# Mutating a nanobody against the phosphocarrier protein HPr

The starting design was a 119-residue nanobody modelled against the phosphocarrier protein HPr from Planctomycetaceae.

Target sequence: MQESVCRQNVTVKMKQGLHLRPISEIVRISRNYACDFKISNGSRSGNAKEIYDLLELKAMPETELVLEANGDDANKLIEEIVSFFESGYKKFEETIDPSD

Starting nanobody: QVQLVESGGGLVQAGGSLRLSCGASGTSTDDLLIGWYRQASGKQRELVASILFDDVTEYADSVKGRFTISRDNAKNTVYLQMNSLKPEDTAVYYCKAIQDEGYWYLAYWGQGTQVTVSS

Here is the predicted structure of the unmutated complex.
Amino acid sequence: MQESVCRQNVTVKMKQGLHLRPISEIVRISRNYACDFKISNGSRSGNAKEIYDLLELKAMPETELVLEANGDDANKLIEEIVSFFESGYKKFEETIDPSD
Amino acid sequence: QVQLVESGGGLVQAGGSLRLSCGASGTSTDDLLIGWYRQASGKQRELVASILFDDVTEYADSVKGRFTISRDNAKNTVYLQMNSLKPEDTAVYYCKAIQDEGYWYLAYWGQGTQVTVSS
Repeated sequence: MQESVCRQNVTVKMKQGLHLRPISEIVRISRNYACDFKISNGSRSGNAKEIYDLLELKAMPETELVLEANGDDANKLIEEIVSFFESGYKKFEETIDPSD
Repeated sequence: QVQLVESGGGLVQAGGSLRLSCGASGTSTDDLLIGWYRQASGKQRELVASILFDDVTEYADSVKGRFTISRDNAKNTVYLQMNSLKPEDTAVYYCKAIQDEGYWYLAYWGQGTQVTVSS
């Protein structure tokens, strides 16, 4: 891993997969940073600053995604996105997930 | 059951303005991701603008600085304000919505509204 590129894996913990609400928050976070940011689901990849690119990942629950950011702010962006996938998403899922 | 009703298209001279509206029914617009696409004759449909729940927006490079997308949740409507229109903006404009309630990957399209910009 080169210092100018930050790569991290995250798991989709949302019970409905990577759906609209978490995607919109990811895009909001991503647009605060100038660096390039790509998220991949296997052979599908997309610009994480683009809502529709992330929808096209079609990431189901428990899918492992690869985060790749390149630029001066890349480590800060990745840390914030990882924090979102670990805990921040729960705020959005509680109103949609009837199983809890 | 989400339905999208587009309006506001028409014929306008270059340099003019139009405002497109996309009214949603069947759910609230704050439960929808809404974007505008356009399709010129013989071309593929392209994204023009989209709006996130908290008014964070995205624009195609060709329309930046000229077009503004906005949302009025009280009217359940998303607008595309198109200023400084150019002949190359001529297209059928479509509203696309992605529903977040239970089917986050389902997409709905409007029927389209024609925008014609004369030189």

Residues are numbered sequentially along each chain, without an antibody numbering scheme. Nothing was measured: all structures were computed, and each effect on binding reflects how a structure prediction model rated the interface.

The nanobody lay against a largely helical face of HPr. Leu33 in CDR1 packed against the target's Leu20, Ile51 and Tyr52, while Leu52 and Phe53 in CDR2 covered the area around target Ser24. The binder's Asp31, Asp54 and Glu58 formed salt bridges with HPr's Arg21, Arg28 and Arg31, respectively. From CDR3, Asp100 hydrogen-bonded to target His19 and the backbone of Leu20 and Arg21.

Each candidate was built from and compared with the reference, the best design up to that point.

## Leu52 to Trp and Asp100 to Glu

This candidate was predicted to bind more weakly. It had no reliable pose, so its contacts were unknown. Tryptophan may have crowded the space beside target Ser24 and Ile51, or the longer glutamate may have overshot the hydrogen bonds around target His19.

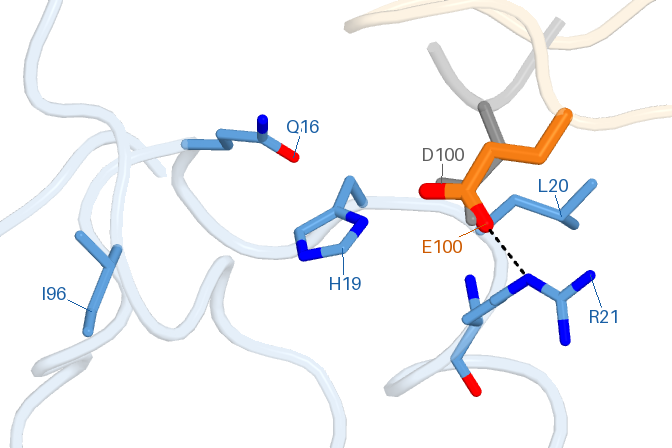
Asp100 to Glu near target His19, Leu20 and Arg21, with the old side chain gray, the new one orange and target residues blue. Throughout, dashed lines are the polar contacts of just the one model drawn; the discussion ignores those that don't recur across predictions.

## Asp31 to Asn and Ile51 to Gly

Predicted binding was essentially unchanged, and the reference was kept. Neutral Asn31 gave up the salt bridge to target Arg21, while the binder's position 51 made no lasting contact either way. Binder Asp55 took over the bridge to target Arg28 from Asp54, and Asp100 lost its bond to target His19. These polar contacts appeared able to rearrange at little net cost.

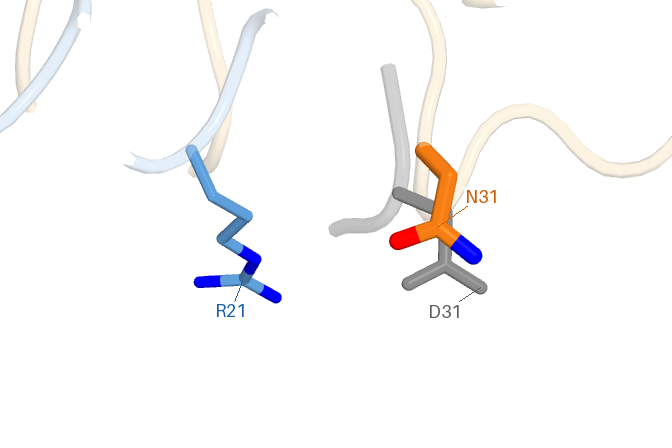
Asp31 to Asn beside target Arg21.

## Lys96 to Arg and Asp100 to Ser

The calculation showed no preference for these CDR3 mutations. Binder position 96 only grazed target Tyr52 with either side chain. Ser100 still rested on target Leu20 but lost the aspartate's hydrogen bonds, while binder Asp54 gained one to target Ser24. The Asp100 network was therefore dispensable in this combination.

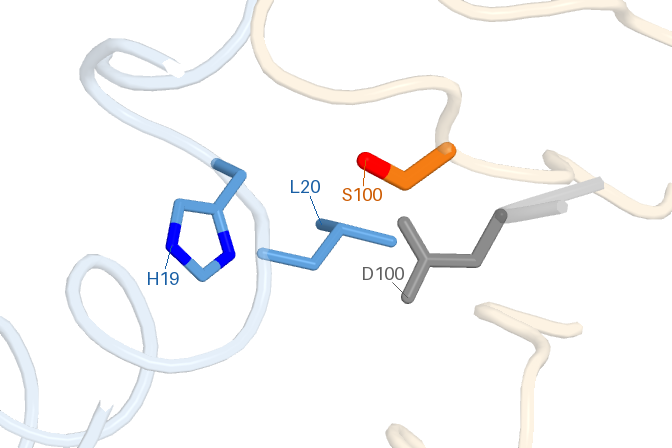
Asp100 to Ser near target His19 and Leu20, with the old binder laid onto the new pose.

## Gly35 to Ala and Leu52 to Lys

The calculation disfavored this pair and found no dependable pose. Gly35, in CDR1, had only brushed target Tyr52, whereas Leu52 had packed against target Ser24 and Ile51. A charge placed against that partly hydrophobic surface was the likelier problem, though it was not tested alone.

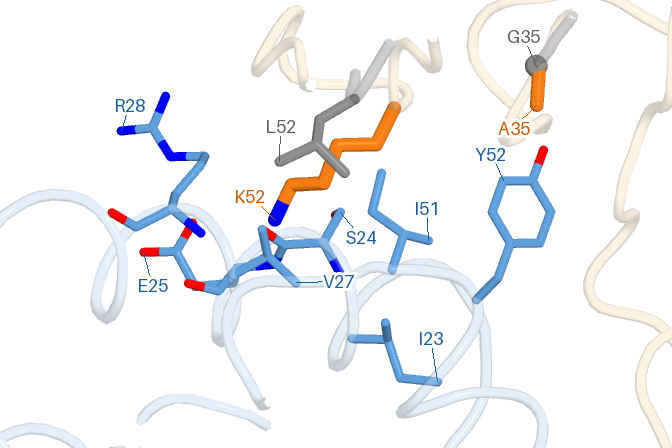
Leu52 to Lys and Gly35 to Ala, laid onto the earlier pose near target Ser24, Val27, Ile51 and Tyr52.

## Ile34 to Val and Gly35 to Tyr

These CDR1 mutations brought neither a predicted gain nor a loss. Binder position 34 stayed out of the interface. Despite its bulk, Tyr35 only skimmed target Ile51 and Tyr52, suggesting spare room there. A new hydrogen bond from binder Lys96 to target Tyr52 brought no evident benefit.

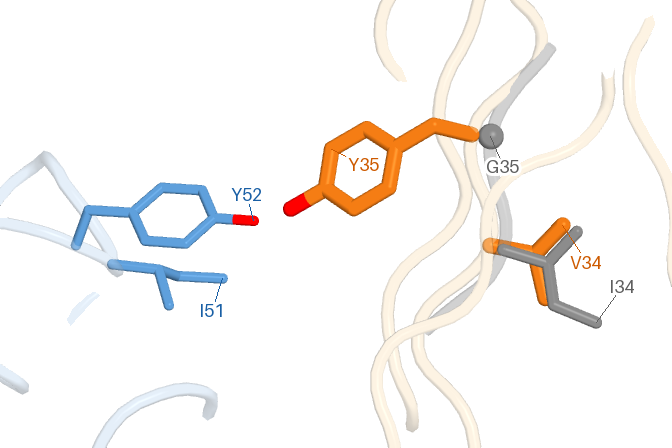
Gly35 to Tyr and Ile34 to Val near target Ile51 and Tyr52, with the old binder laid onto the new pose.

## Ser50 to Asn and Asp100 to Val

Together these were predicted to impair binding, and the pose became uncertain. Ser50, in CDR2, had sat against target Tyr52, where asparagine may have fitted poorly. Valine could not reproduce the side-chain hydrogen bonds of Asp100, but serine had lost them harmlessly, so their absence was an incomplete explanation.

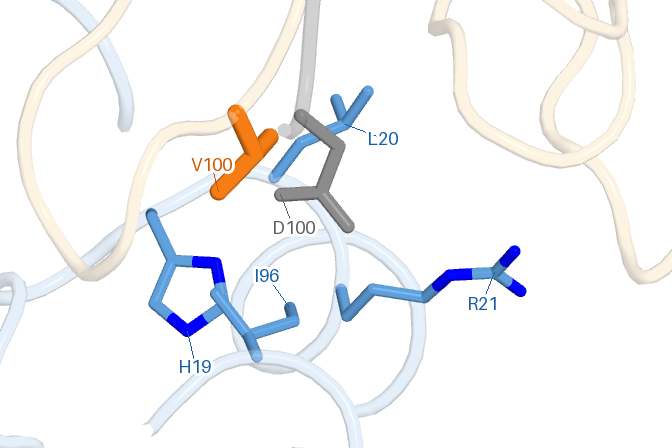
Asp100 to Val, laid onto the earlier pose near target His19, Leu20 and Arg21.

## Asp31 to Glu and Gly35 to Ala

This candidate was predicted to bind about as well as the reference. Neither new residue held a target contact, so the salt bridge from binder position 31 to target Arg21 again seemed expendable. The tolerance of Ala35 also pointed to Lys52 as the trouble in their earlier pairing.

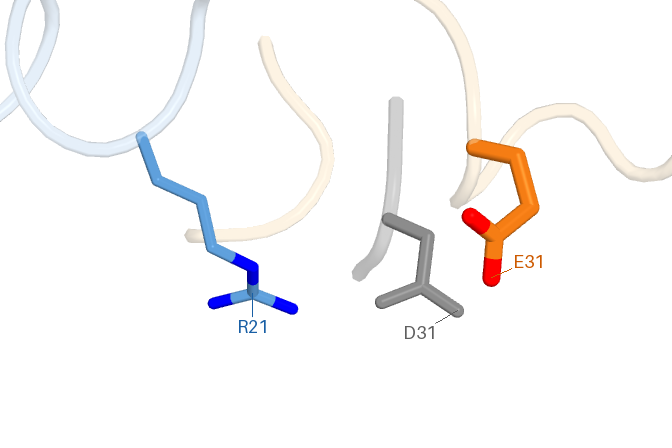
Asp31 to Glu beside target Arg21.

## Asp54 to Glu

This CDR2 mutation was favored by the calculation and became the reference. Asp54 had bridged to target Arg28 while lying close to the like-charged target Glu25. Glu54 made no persistent contact, and binder Asp31 lost its bridge to target Arg21. Relief of repulsion may have helped, but the contacts did not clearly explain the gain.

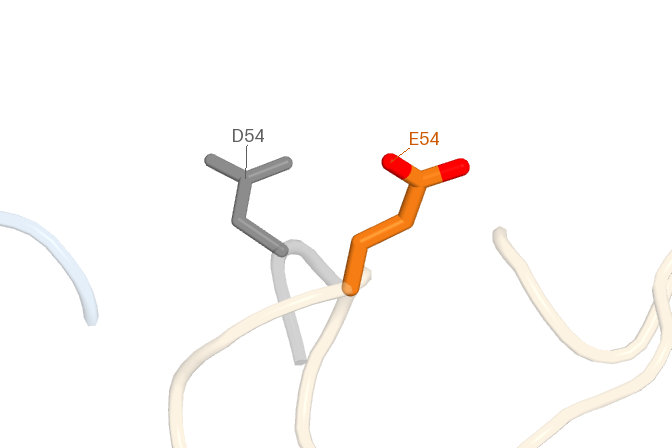
Asp54 to Glu, with the old binder laid onto the new pose and no target residue close enough to draw.

## Leu33 to Ala and Tyr105 to Lys

The result was a large predicted loss, with no trustworthy pose. Leu33 had spanned target Leu20, Ile51 and Tyr52, while Tyr105 in CDR3 had packed against target Leu55 and hydrogen-bonded to target Glu56. Shrinking one and charging the other probably stripped away hydrophobic packing, in unknown shares.

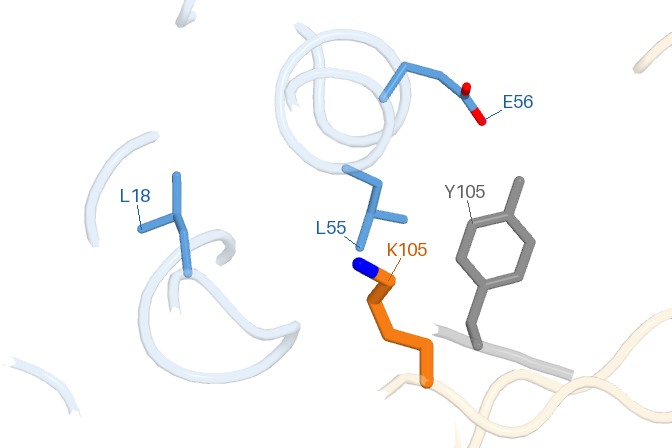
Tyr105 to Lys near target Leu18, Leu55 and Glu56.

## Phe53 to Leu and Glu58 to Ile

These CDR2 mutations were predicted to destabilize the complex severely, and no pose could be assigned with confidence. The Phe53 ring had covered target Leu20, Arg21 and Ser24. Glu58 had bridged to target Arg31 and hydrogen-bonded to the backbone of target Ile51. Leucine lacks the flat ring and isoleucine the polar tip, so either could have contributed.

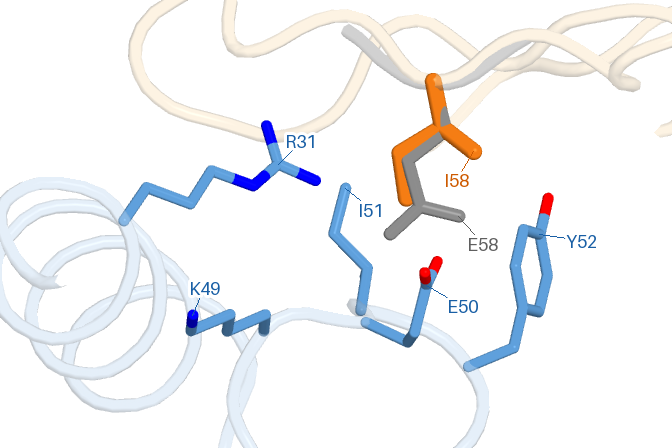
Glu58 to Ile, laid onto the earlier pose near target Arg31, Glu50 and Ile51.

## Val56 to Ile and Tyr103 to Lys

The calculation rated this pair level with the reference. In CDR2, Ile56 traded contact with target Val27 for Ser24 while keeping Arg28 and Ile51. In CDR3, Lys103 still lay against target Met60 but lost the tyrosine's contact with Pro61 and its backbone bond to Gln16. An aromatic ring seemed unnecessary there.

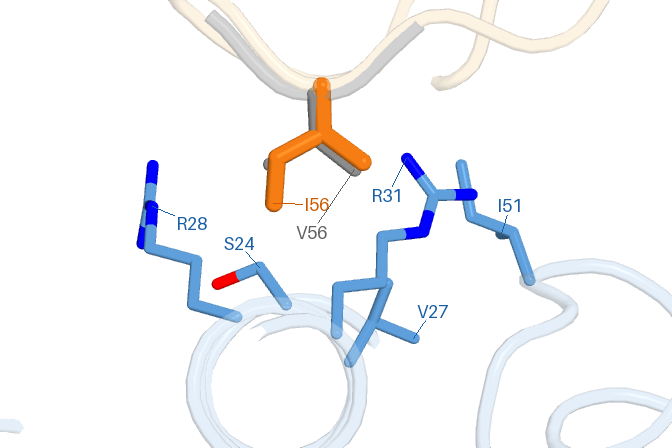
Val56 to Ile among target Ser24, Val27, Arg28 and Ile51.

## Glu58 to Gln

Predicted binding stayed about the same, and the mutation was not kept. Glutamine lost the salt bridge to target Arg31 but replaced a like-charge encounter with target Glu50 by a hydrogen bond. It also preserved the bond to the target's Ile51 backbone. The gain and loss plausibly cancelled.

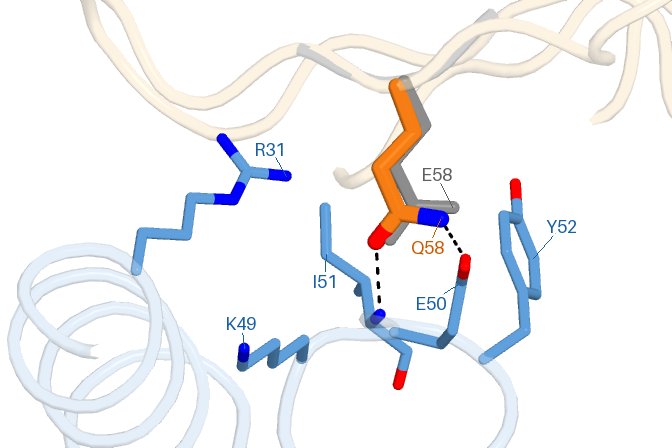
Glu58 to Gln near target Arg31, Glu50 and Ile51.

## Phe53 to Asn and Asp55 to Asn

This candidate was predicted to bind far more weakly and had no well-defined pose. Asp55 had been only marginally in contact with target Arg28, so suspicion fell on the loss of Phe53 from target Leu20 and Arg21. Both replacements of that ring had accompanied large losses, although each came with another mutation.

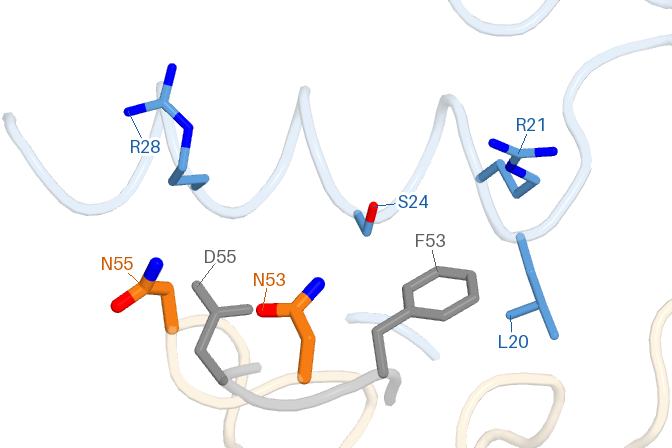
Phe53 to Asn and Asp55 to Asn near target Leu20, Arg21, Ser24 and Arg28.

## Gln99 to Glu

The calculation was indifferent to this CDR3 mutation. Neither side chain engaged HPr consistently, so the added charge presumably had no partner.

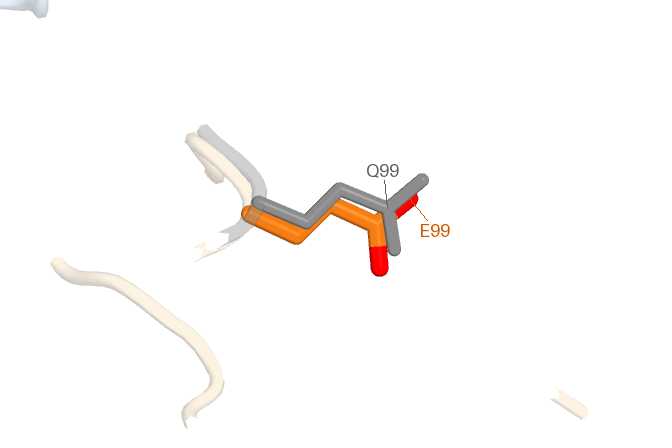
Gln99 to Glu, with no target residue close enough to draw.

## Tyr103 to Leu and Tyr105 to Phe

This pair produced a large predicted gain and became the reference. Leu103 kept the packing against target Met60 and Pro61 and now also rested on Gln16, though the backbone bond to it was gone. Phe105 gave up the hydrogen bond to target Glu56, retained Leu55 and reached His19 and Leu20. Less polar side chains probably let CDR3 settle more fully onto this surface, but neither mutation was tested separately.

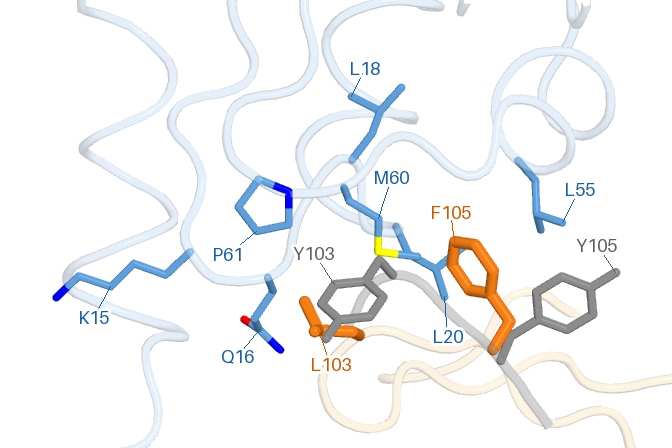
Tyr103 to Leu and Tyr105 to Phe near target Gln16, Leu20, Leu55, Met60 and Pro61.

## Glu54 to Asn

This mutation was strongly disfavored by the calculation and left no credible pose. In the updated reference, Glu54 had formed salt bridges with target Arg21 and Arg28. Asparagine is both shorter and neutral, so the result suggested that this site needed a negative charge with enough reach.

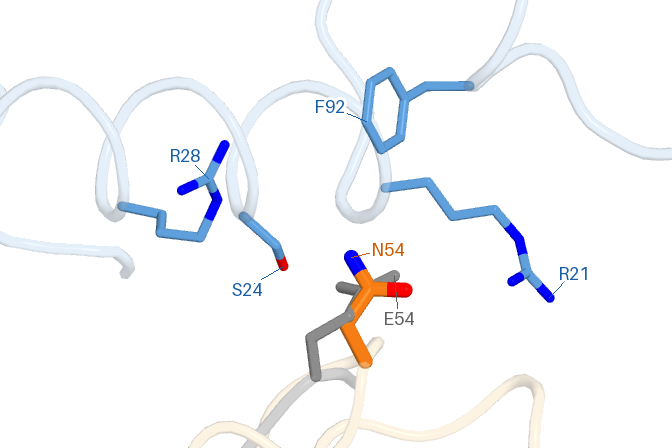
Glu54 to Asn near target Arg21, Ser24 and Arg28.

## Val56 to Leu and Glu58 to Gln

These mutations were predicted to improve binding and were carried forward. Leu56 kept the valine's contacts with target Val27 and Ile51 and extended to Ser24 and Arg28. Gln58 again exchanged the bridge to target Arg31 for a hydrogen bond to Glu50. The backbone of binder Phe53 and Glu54 also bonded to target Arg28, and binder Trp104 met target Met60. Since Gln58 alone had been neutral in an earlier reference, leucine's fuller packing was the likelier source, though the two may have cooperated.

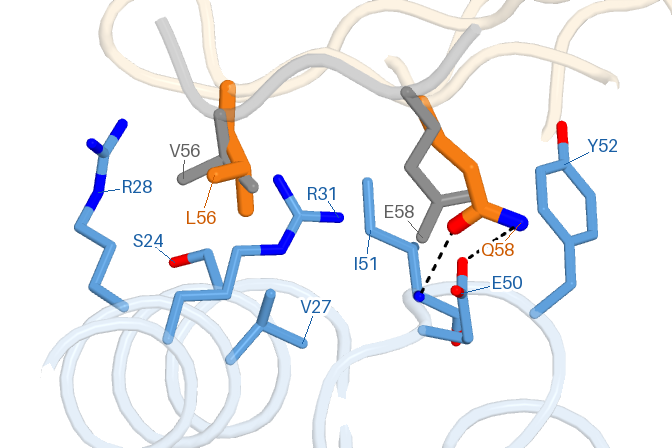
Glu58 to Gln and Val56 to Leu near target Ser24, Val27, Arg28, Glu50 and Ile51.

## Leu33 to Phe and Asp100 to Ala

The pair was predicted to impair binding greatly. Phe33 retained target Ile51 but lost Leu20 and Tyr52, and Ala100 touched target Leu20 without any hydrogen bonds. Binder Ser50 left target Tyr52, and the backbone bonds to target Arg28 disappeared, although binder Asp55 gained a salt bridge there. A poorly fitting ring may have shifted the interface, but the alanine could not be excluded as a cause.

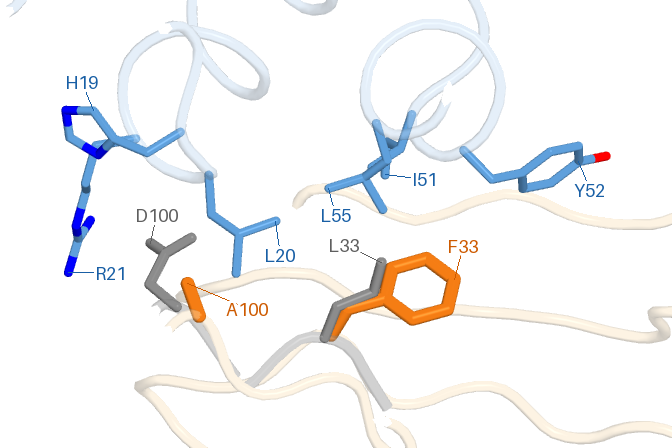
Leu33 to Phe and Asp100 to Ala near target His19, Leu20, Ile51 and Tyr52.

## The final design

The best design carried Asp54 to Glu, Val56 to Leu, Glu58 to Gln, Tyr103 to Leu and Tyr105 to Phe. It had a confidently modelled interface and was predicted to bind far more tightly than the start.

Final nanobody: QVQLVESGGGLVQAGGSLRLSCGASGTSTDDLLIGWYRQASGKQRELVASILFEDLTQYADSVKGRFTISRDNAKNTVYLQMNSLKPEDTAVYYCKAIQDEGLWFLAYWGQGTQVTVSS

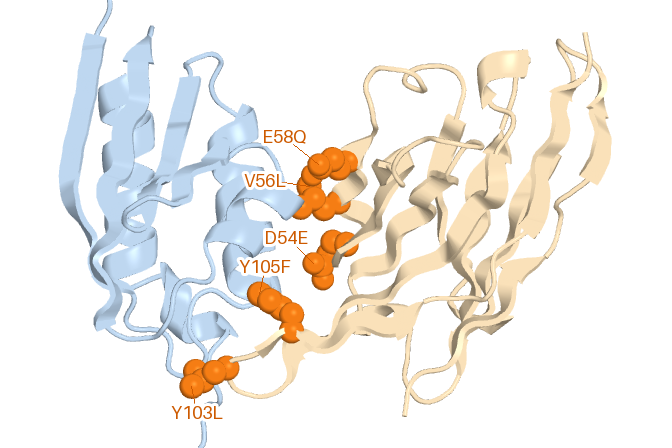
The final complex, with HPr pale blue, the nanobody pale orange and side chains differing from the start as orange spheres.

## What HPr wants from a binder

The predictions favor well-fitted hydrophobic side chains over the target's Leu20, Ile51, Tyr52 and Leu55, supplied here by binder Leu33, Leu52, Phe53 and Phe105. They also favor leucine at binder position 56, beside target Val27, and at 103, against target Met60 and Pro61. Evidence for all these positions came from paired mutations.

The clearest single preference is for glutamate at binder position 54, near target Arg21 and Arg28. Position 58 accepts glutamate or glutamine, both able to bond to the target's Ile51 backbone. Asp100 suits the site at target His19, though serine was tolerated in one pairing. Binder positions 31, 35 and 99 appear permissive.

The predictions argue against removing the charge at 54 and, less directly, against resizing Leu33, giving up the Phe53 ring, adding bulk or charge at 52, or placing lysine at 105.